# Fitting a minibinder to an HTH cro/C1-type domain

How can a small protein cover an oily surface while satisfying the charges and backbone groups around it? That is the problem posed by this site on an HTH cro/C1-type domain-containing protein from Bacillota. All structures and binding outcomes here are computed, not measured.

Target sequence: MDNLTTIVREEIARQYRSVRQFAFAVGVPLSTINSALHNGVGGSSFDTVMKICKLLGIKAMADDAAFYLTDDTEKLLTQYAQLDDFGRHTVASVLQVETERCAKLKNID

Starting binder, 78 residues: DYEYDLEEVLRFLEYFAERNGSKSDIIEALEMVIDLAREQGDDDVAEAFEELKREVSDGDFDKREVVDAVREVLRRRR

Modelled complex:
Amino acid sequence: MDNLTTIVREEIARQYRSVRQFAFAVGVPLSTINSALHNGVGGSSFDTVMKICKLLGIKAMADDAAFYLTDDTEKLLTQYAQLDDFGRHTVASVLQVETERCAKLKNID
Amino acid sequence: DYEYDLEEVLRFLEYFAERNGSKSDIIEALEMVIDLAREQGDDDVAEAFEELKREVSDGDFDKREVVDAVREVLRRRR
């Protein structure tokens, strides 16, 4: 699954209580959103791709469109860069714990 | 009322062209970009993509050519 579709899935989950609520917000039928998330958003119409990304705040940030940031990710990177060594260690420790927790959830399915 | 500017739309078009194998979906995407370029007064970009649209419509569809054309436009605008 391509990088943009992965980011779209993650941003919907982070910003909305459900895919259904996202579909209402973006004004696209739920079946269209489910198909995009399953098959890859690039298989949808271009208008649908643009509506999805615009609502989620996804930006194509580099000359190579394979690199994307969200407003939230840009803020995170900026905040991390402002930290001293102790702060960066703390953040890294929390990230490790949460990454392991999320990986275990995927293995339970 | 924020909207993507032409360069942002072109970056999404690059992604789309690499991953979408549908001739009709590519043509529709090109039409949207042509319209946006016309609205912004960028007739050079609009004409380039009108020519590309005709090539896609008339000949063998080659998404690499679409991707390359988008990349060339982005390079020139920097």
């Amino acid at each position: 699954m391509d990088n943009l579709t992965t980011i779209v899935r993650e941003e919907i989950a982070r910003q909305y209580r459900s895919v259904r609520q996202f579909a209402f917000a973006v004004g696209v039928p739920l079946s269209t959103i489910n198909s995009a998330l399953h098959n890859g958003v690039g298989g949808s119409s271009f208008d649908t791709v643009m509506k999805i990304c615009k609502l989620l705040g996804i930006k194509a940030m580099a000359d190579d469109a394979a690199f994307y940031l969200t407003d939230d990710t840009e803020k995170l990177l900026t905040q991390y860069a402002q930290l001293d060594d102790f702060g960066r260690h703390t953040v890294a420790s929390v990230l490790q714990v949460e990454t392991e927790r999320c990986a275990k959830l995927k293995n339970i399915d | 009322d924020y909207e993507y500017d032409l360069e942002e739309v072109l970056r999404f078009l690059e992604y789309f062209a690499e991953r979408n194998g549908s001739k009709s979906d590519i043509i529709e995407a090109l039409e949207m970009v042509i319209d946006l370029a016309r609205e912004q007064g960028d007739d050079d970009v609009a004409e380039a993509f009108e020519e590309l649209k005709r090539e896609v419509s008339d000949g063998d569809f080659d998404k690499r050519e679409v991707v390359d054309a988008v990349r060339e436009v982005l390079r020139r605008r920097r």

Each mutant is made from the best design so far and compared with it, and its mutations carry forward only if it is predicted to bind better. Mutated residues belong to the binder, and the residues they touch belong to the target.

## 1. Position 2

Problem: The binder's loop residue Tyr2 only grazes the target's Lys54. What happens with glutamine in place of Tyr2?

Solution: Predicted binding is much weaker, and no reliable pose emerges. So faint a contact does not explain so large a loss.

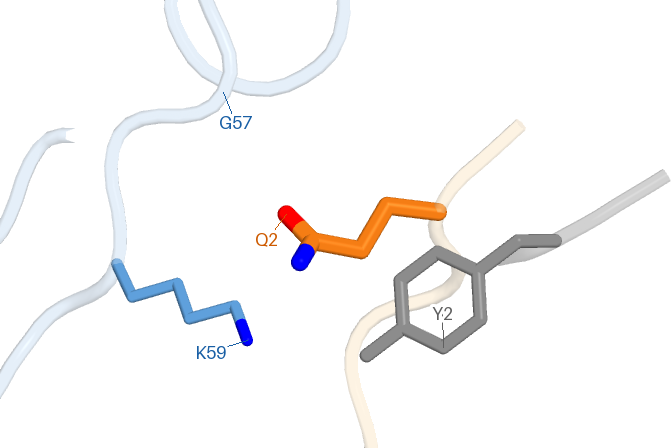
Glutamine in place of Tyr2 near target Gly57 and Lys59, with the old side chain gray, the new one orange and target residues blue. These views use one predicted model apiece and draw its polar contacts as dashes; the text follows the consensus of the predictions, so the two can differ.

## 2. Positions 12 and 32

Problem: Phe12, in helix 1, rests against Phe46, Met50, Cys53 and Ala60; Met32, in helix 2, meets Phe46 and Asp47. What follows from lysine in place of Phe12 and glutamate in place of Met32?

Solution: Predicted affinity falls sharply, leaving the binder's placement uncertain. Burying charges against hydrophobic side chains is probably costly, though either mutation could be responsible.

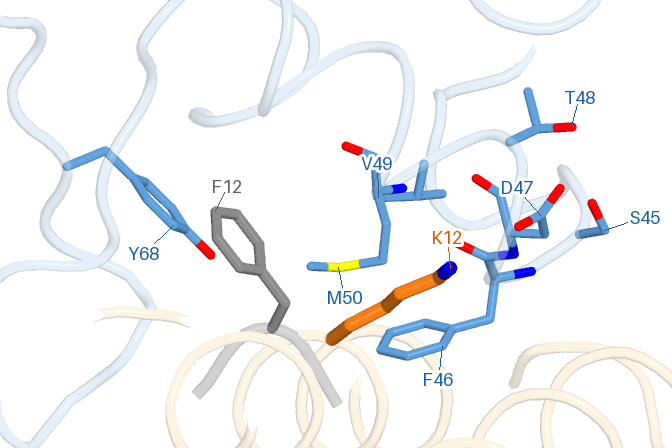
Lysine in place of Phe12, overlaid on the earlier pose, with target Phe46, Val49 and Met50.

## 3. Positions 4, 15 and 25

Problem: Loop residue Tyr4 hydrogen-bonds to the backbone of Cys53, Lys54 and Ile58. Tyr15, in helix 1, bonds to Asp2 and the Gly42 backbone, while Asp25, in helix 2, brushes Gly43 and Ser44. How do valine in place of Tyr4, phenylalanine in place of Tyr15 and serine in place of Asp25 fare?

Solution: The mutant comes out far behind in the prediction, without a dependable pose. Losing both tyrosine hydroxyls may remove important hydrogen bonds.

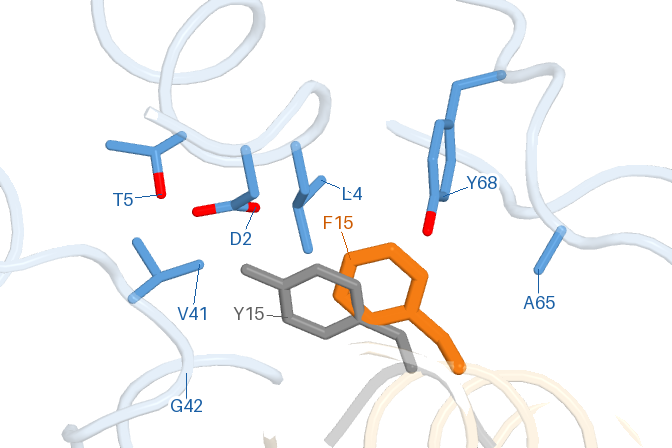
Phenylalanine in place of Tyr15, with target Asp2, Leu4 and Gly42.

## 4. Positions 12 and 78

Problem: Phe12 covers the patch around Phe46 and Met50, and terminal Arg78 scarcely reaches Asp63. What about arginine in place of Phe12 and glutamine in place of Arg78?

Solution: Predicted binding is greatly reduced, and no convincing complex forms. The likelier cause is the charge brought onto the oily patch.

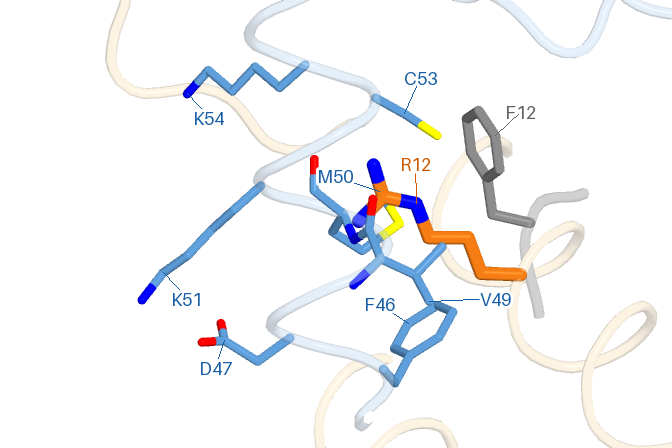
Arginine in place of Phe12, overlaid on the earlier pose, with target Phe46, Met50 and Cys53.

## 5. Positions 11 and 16

Problem: In helix 1, Arg11 touches Ala60, and Phe16 lies against Gly42, Ser45, Phe46 and Val49. What comes of methionine in place of Arg11 and leucine in place of Phe16?

Solution: This mutant is predicted to bind far worse, with no clear pose. Leucine may cover too little surface, although arginine's loss could also matter.

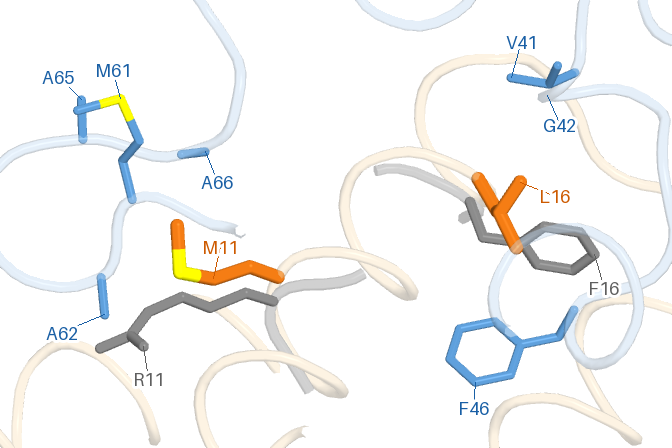
Methionine in place of Arg11 and leucine in place of Phe16, with target Gly42, Phe46 and Met61.

## 6. Positions 16, 25 and 32

Problem: Phe16 and Met32 both touch Phe46, while Asp25 skims Gly43 and Ser44. What results from aspartate in place of Phe16, threonine in place of Asp25 and glutamate in place of Met32?

Solution: Predicted affinity falls steeply, and the binder cannot be placed reliably. Two carboxylates probably make poor neighbours for the target's Phe46 and acidic Asp47.

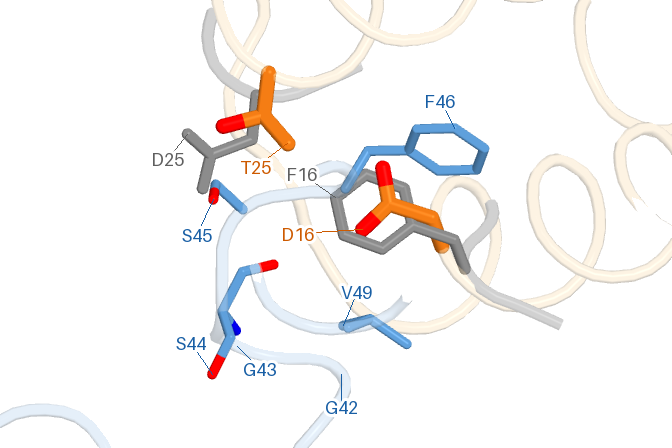
Aspartate in place of Phe16 and threonine in place of Asp25, with target Gly43, Ser44 and Phe46.

## 7. Positions 3, 14 and 15

Problem: Loop residue Glu3 grazes Lys54, Glu14 in helix 1 has no lasting contact, and Tyr15 bonds to Asp2 and Gly42. How do isoleucine in place of Glu3, valine in place of Glu14 and serine in place of Tyr15 fare?

Solution: Predicted binding is weaker. Ile3 bonds through its backbone to Lys54, Val14 brushes Asp63, and Ser15 bonds to Tyr68. The pose shifts, costing binder Tyr4 its bonds to Cys53 and Lys54. Serine may be too short to hold the original arrangement.

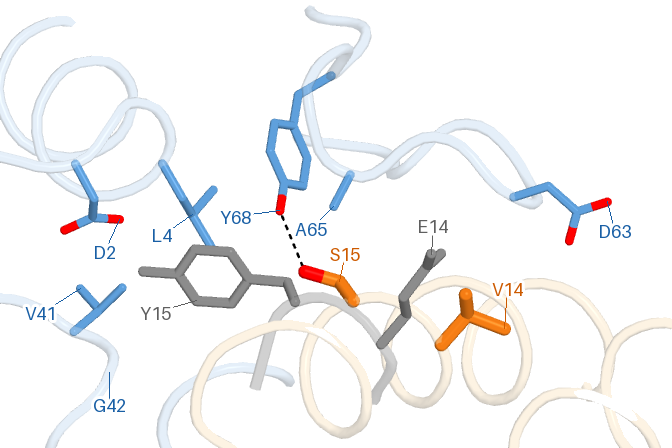
Serine in place of Tyr15 and valine in place of Glu14, with target Asp2, Asp63 and Tyr68.

## 8. Positions 13, 16 and 32

Problem: Leu13 in helix 1 joins Phe16 and Met32 around the target's Phe46. What follows from phenylalanine in place of Leu13, tryptophan in place of Phe16 and tyrosine in place of Met32?

Solution: Predicted binding is improved, and all three mutations carry forward. Each new ring touches Phe46. Trp16 also hydrogen-bonds to the Ser44 backbone, which phenylalanine's ring cannot do, and Tyr32 reaches Met50. Aromatic packing and the added bond plausibly help, but no single mutation can take the credit.

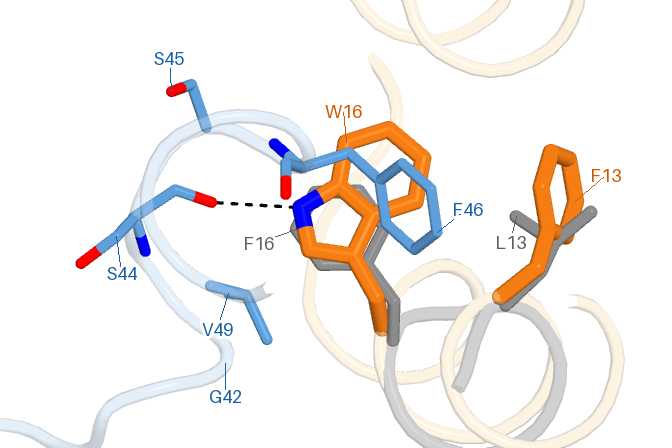
Tryptophan in place of Phe16 and phenylalanine in place of Leu13, with target Ser44, Ser45 and Phe46.

## 9. Positions 12, 13 and 29

Problem: Phe12 now sits in a pocket that also includes Leu4, Ile58 and Tyr68. Phe13 and helix 2's Ala29 touch Phe46. What about glutamate in place of Phe12, isoleucine in place of Phe13 and valine in place of Ala29?

Solution: The mutant comes out far behind in the prediction, its pose unresolved. A buried charge is again suspect, though the branched side chains may also fit poorly.

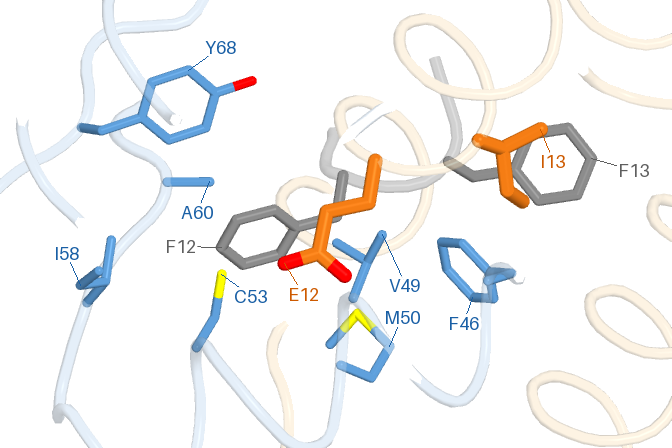
Glutamate in place of Phe12 and isoleucine in place of Phe13, overlaid on the earlier pose, with target Phe46, Met50 and Ile58.

## 10. Positions 11, 12 and 13

Problem: Arg11 bonds to the backbone of Ala60 and Met61, Phe12 fills its pocket, and Phe13 meets Phe46. What results from aspartate in place of Arg11, arginine in place of Phe12 and tryptophan in place of Phe13?

Solution: Predicted binding is far weaker, with no trustworthy pose. Aspartate cannot donate arginine's hydrogen bonds, and the pocket probably disfavors a charge.

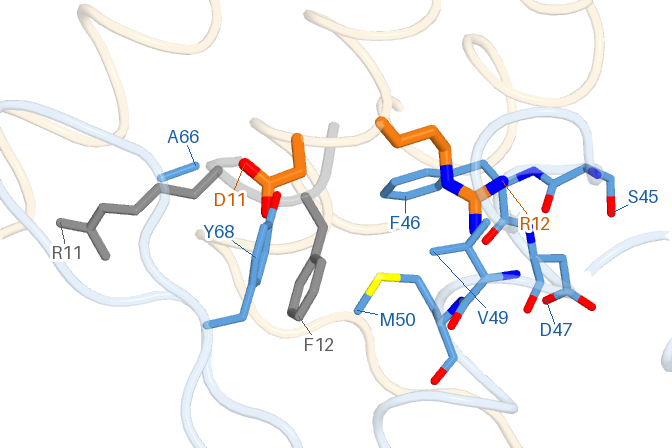
Arginine in place of Phe12 and aspartate in place of Arg11, overlaid on the earlier pose, with target Phe46, Met50 and Tyr68.

## 11. Position 12

Problem: Phe12 touches Leu4, Phe46, Met50, Cys53, Ile58, Ala60 and Tyr68. What happens with leucine in place of Phe12?

Solution: Predicted affinity falls sharply. Leu12 retains only Met50, Cys53 and Ala60, and binder Tyr2 and Tyr4 lose hydrogen bonds. This lone mutation suggests that hydrophobicity is not enough: the pocket seems to need the ring's size and shape.

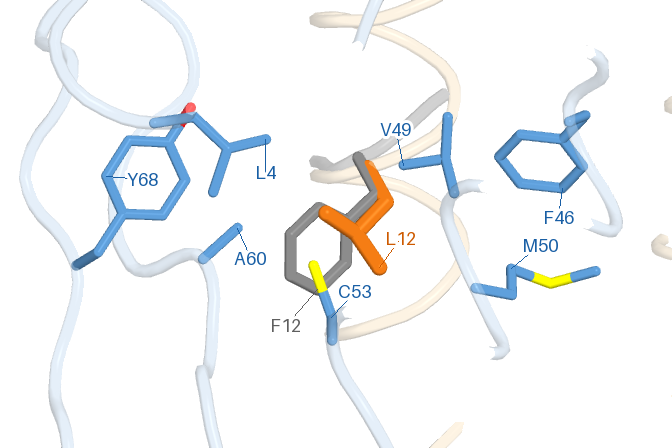
Leucine in place of Phe12, with target Leu4, Phe46, Met50 and Tyr68.

## 12. Positions 1 and 19

Problem: Terminal Asp1 rests against Lys54, and Arg19, at the end of helix 1, against Gly42. How do serine in place of Asp1 and methionine in place of Arg19 fare?

Solution: The mutant is predicted to bind better and becomes the best design so far. Ser1 makes no lasting contact, while Met19 touches Asp2 and Gly42. Binder Tyr15 trades its bond to Gly42 for bonds to the backbone of Asn3 and Leu4. Methionine may help that tyrosine settle, though neither mutation is tested alone.

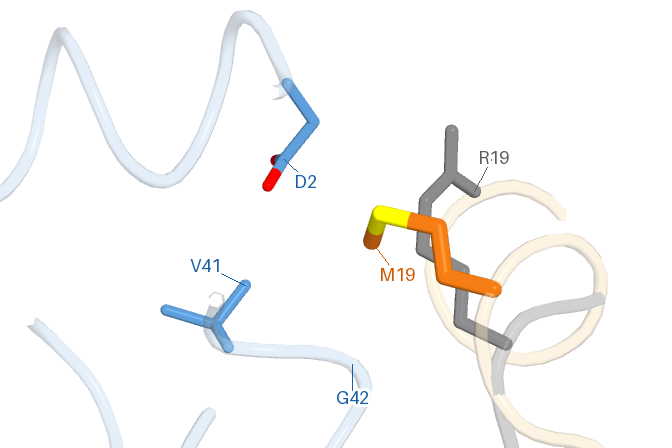
Methionine in place of Arg19, with target Asp2, Val41 and Gly42.

## 13. Position 9

Problem: Val9, in helix 1, leans on Phe46. What comes of isoleucine in place of Val9?

Solution: Predicted binding is essentially unchanged, so valine stays. Ile9 additionally reaches Met50, but binder Arg11 and Tyr32 lose their respective bonds to Ala60 and Lys54, perhaps cancelling the gain.

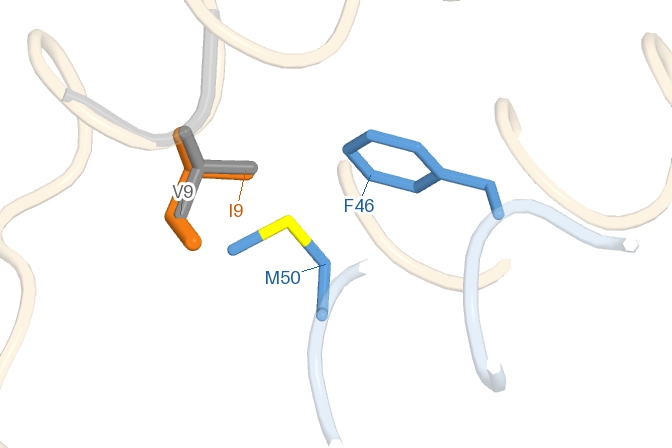
Isoleucine in place of Val9, with target Phe46 and Met50.

## 14. Position 12

Problem: Phe12 now touches Lys59 along with its earlier partners. How does leucine in place of Phe12 fare in this setting?

Solution: Once again, predicted binding is greatly reduced. Leu12 meets Phe46, Val49, Met50 and Cys53 but misses Tyr68 and the target's strand, while binder Tyr4 and Arg11 lose hydrogen bonds. An underfilled pocket may loosen neighbouring contacts.

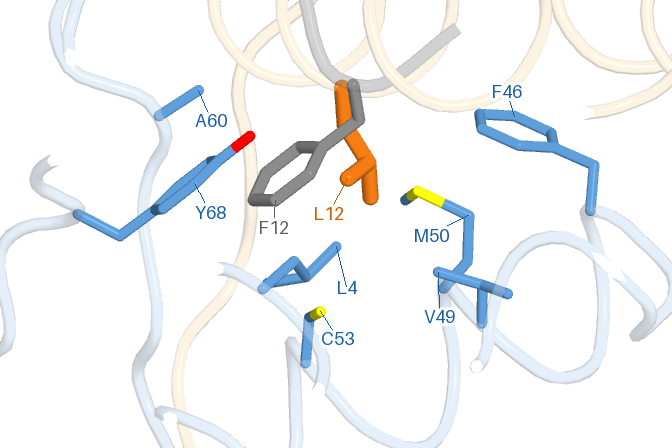
Leucine in place of Phe12, with target Phe46, Val49, Cys53 and Ala60.

## 15. Positions 15 and 16

Problem: Tyr15 bonds to Asp2, Asn3 and Leu4; Trp16 bonds to Ser44 and covers Ser45 and Phe46. What about tryptophan in place of Tyr15 and leucine in place of Trp16?

Solution: The mutant is predicted to bind much worse and has no well-defined pose. Removing the hydroxyl at 15 and the indole at 16 probably disrupts both sets of bonds.

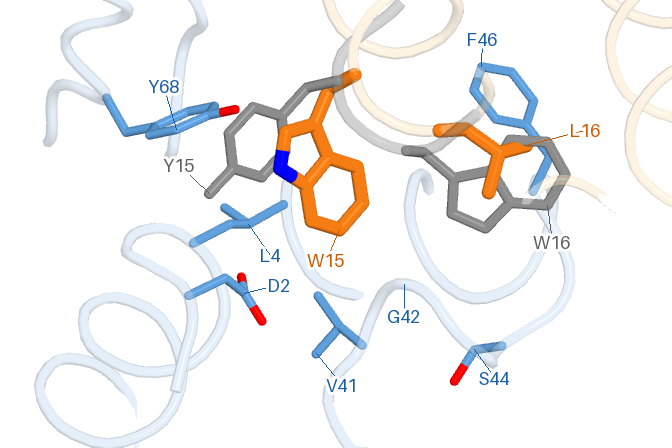
Tryptophan in place of Tyr15 and leucine in place of Trp16, with target Asp2, Ser44 and Phe46.

## 16. Positions 2, 11 and 15

Problem: Tyr2 brushes Lys59, Arg11 bonds to Ala60 and pairs with Asp63, and Tyr15 holds the target's N-terminal segment. What follows from arginine in place of Tyr2, tryptophan in place of Arg11 and arginine in place of Tyr15?

Solution: Predicted affinity falls. Arg2 makes a backbone bond with Lys54 but sits near positively charged Lys59. Trp11 lies against Ala62 and Asp63, while Arg15 bonds to the Met61 backbone and forms a salt bridge with Asp63. Repulsion and the loss of Tyr15's bonds may outweigh these gains.

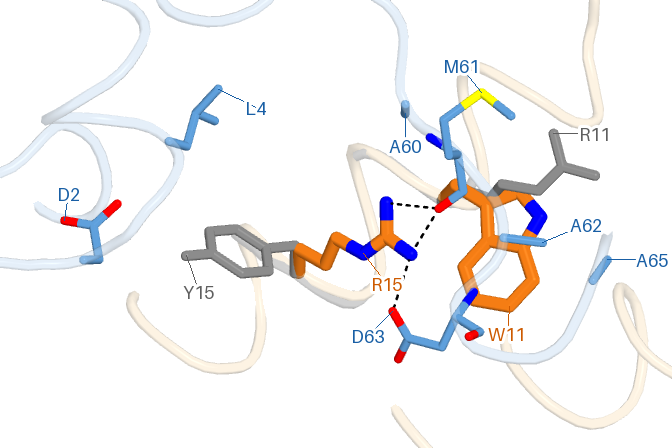
Arginine in place of Tyr15 and tryptophan in place of Arg11, with target Met61, Ala62 and Asp63.

## 17. Position 25

Problem: Asp25 now has no persistent contact with the target. What happens with histidine in place of Asp25?

Solution: Predicted affinity rises, and the mutation is kept. His25 settles against Ser44 and Ser45, and binder Arg11 regains its bond to the Met61 backbone. The imidazole ring probably covers this uncharged loop better than a small, strongly hydrated carboxylate.

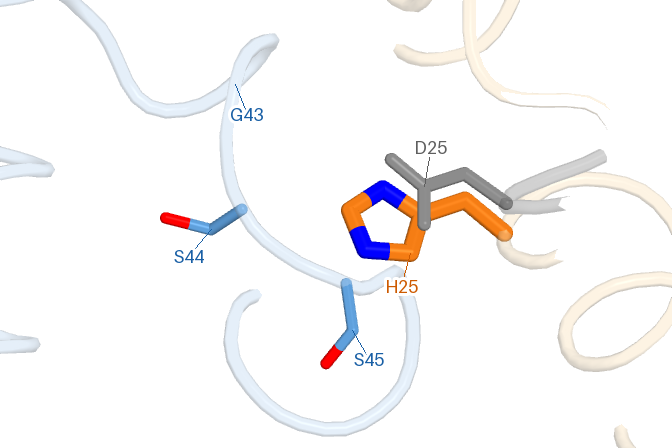
Histidine in place of Asp25, with target Gly43, Ser44 and Ser45.

## 18. Positions 16, 29 and 78

Problem: Trp16 bonds to Ser44 and, like Ala29, touches Phe46; Arg78 has no regular partner. How do threonine in place of Trp16, tryptophan in place of Ala29 and asparagine in place of Arg78 fare?

Solution: Predicted binding is much weaker. Thr16 touches Phe46 and Val49 but lacks the Ser44 bond, Trp29 meets only Phe46, and Asn78 stays free. Added bulk at 29 apparently cannot replace the ring at 16, and may itself crowd the site.

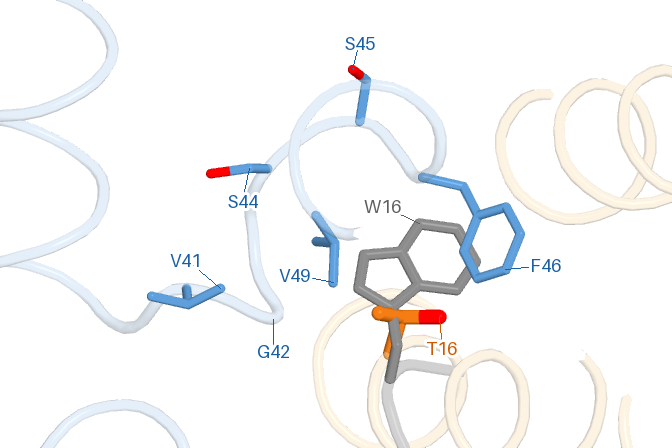
Threonine in place of Trp16, with target Ser44, Phe46 and Val49.

## What this target wants

The best design overall combines mutants 8, 12 and 17, carrying Ser1, Phe13, Trp16, Met19, His25 and Tyr32. It has a confidently modelled interface and is predicted to bind far better than the start.

Final sequence: SYEYDLEEVLRFFEYWAEMNGSKSHIIEALEYVIDLAREQGDDDVAEAFEELKREVSDGDFDKREVVDAVREVLRRRR

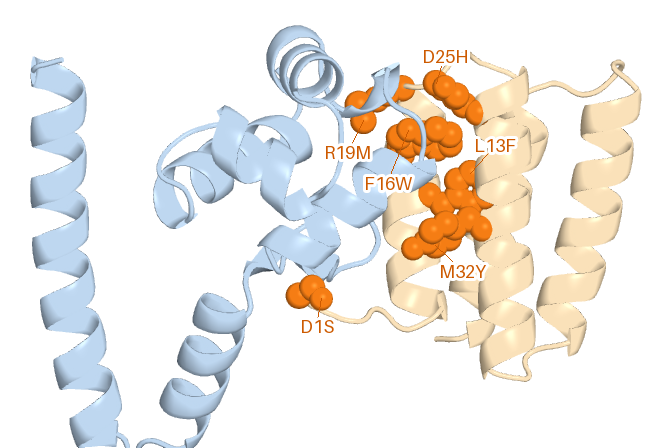
The final complex, with the target pale blue, the binder pale orange and side chains that differ from the start as orange spheres.

The predictions favor a binder with an aromatic centre: Phe12 in the hydrophobic pocket, and Phe13, Trp16 and Tyr32 around the target's Phe46. The smaller Val9 and Ala29 complete that packing, with no sign that enlarging them helps.

At the rim, they favor side chains that hydrogen-bond to the target's backbone, as binder Tyr4, Arg11, Tyr15, Trp16 and Asn20 do, with Met19 and His25 covering the edge. Among the gains, only histidine's is isolated.

They argue against leucine at binder position 12 and glutamine at 2. Less directly, since these mutations come in combinations, they also disfavor charges at 12, 16 or 32, a small side chain at 16, and replacing Arg11 or Tyr15.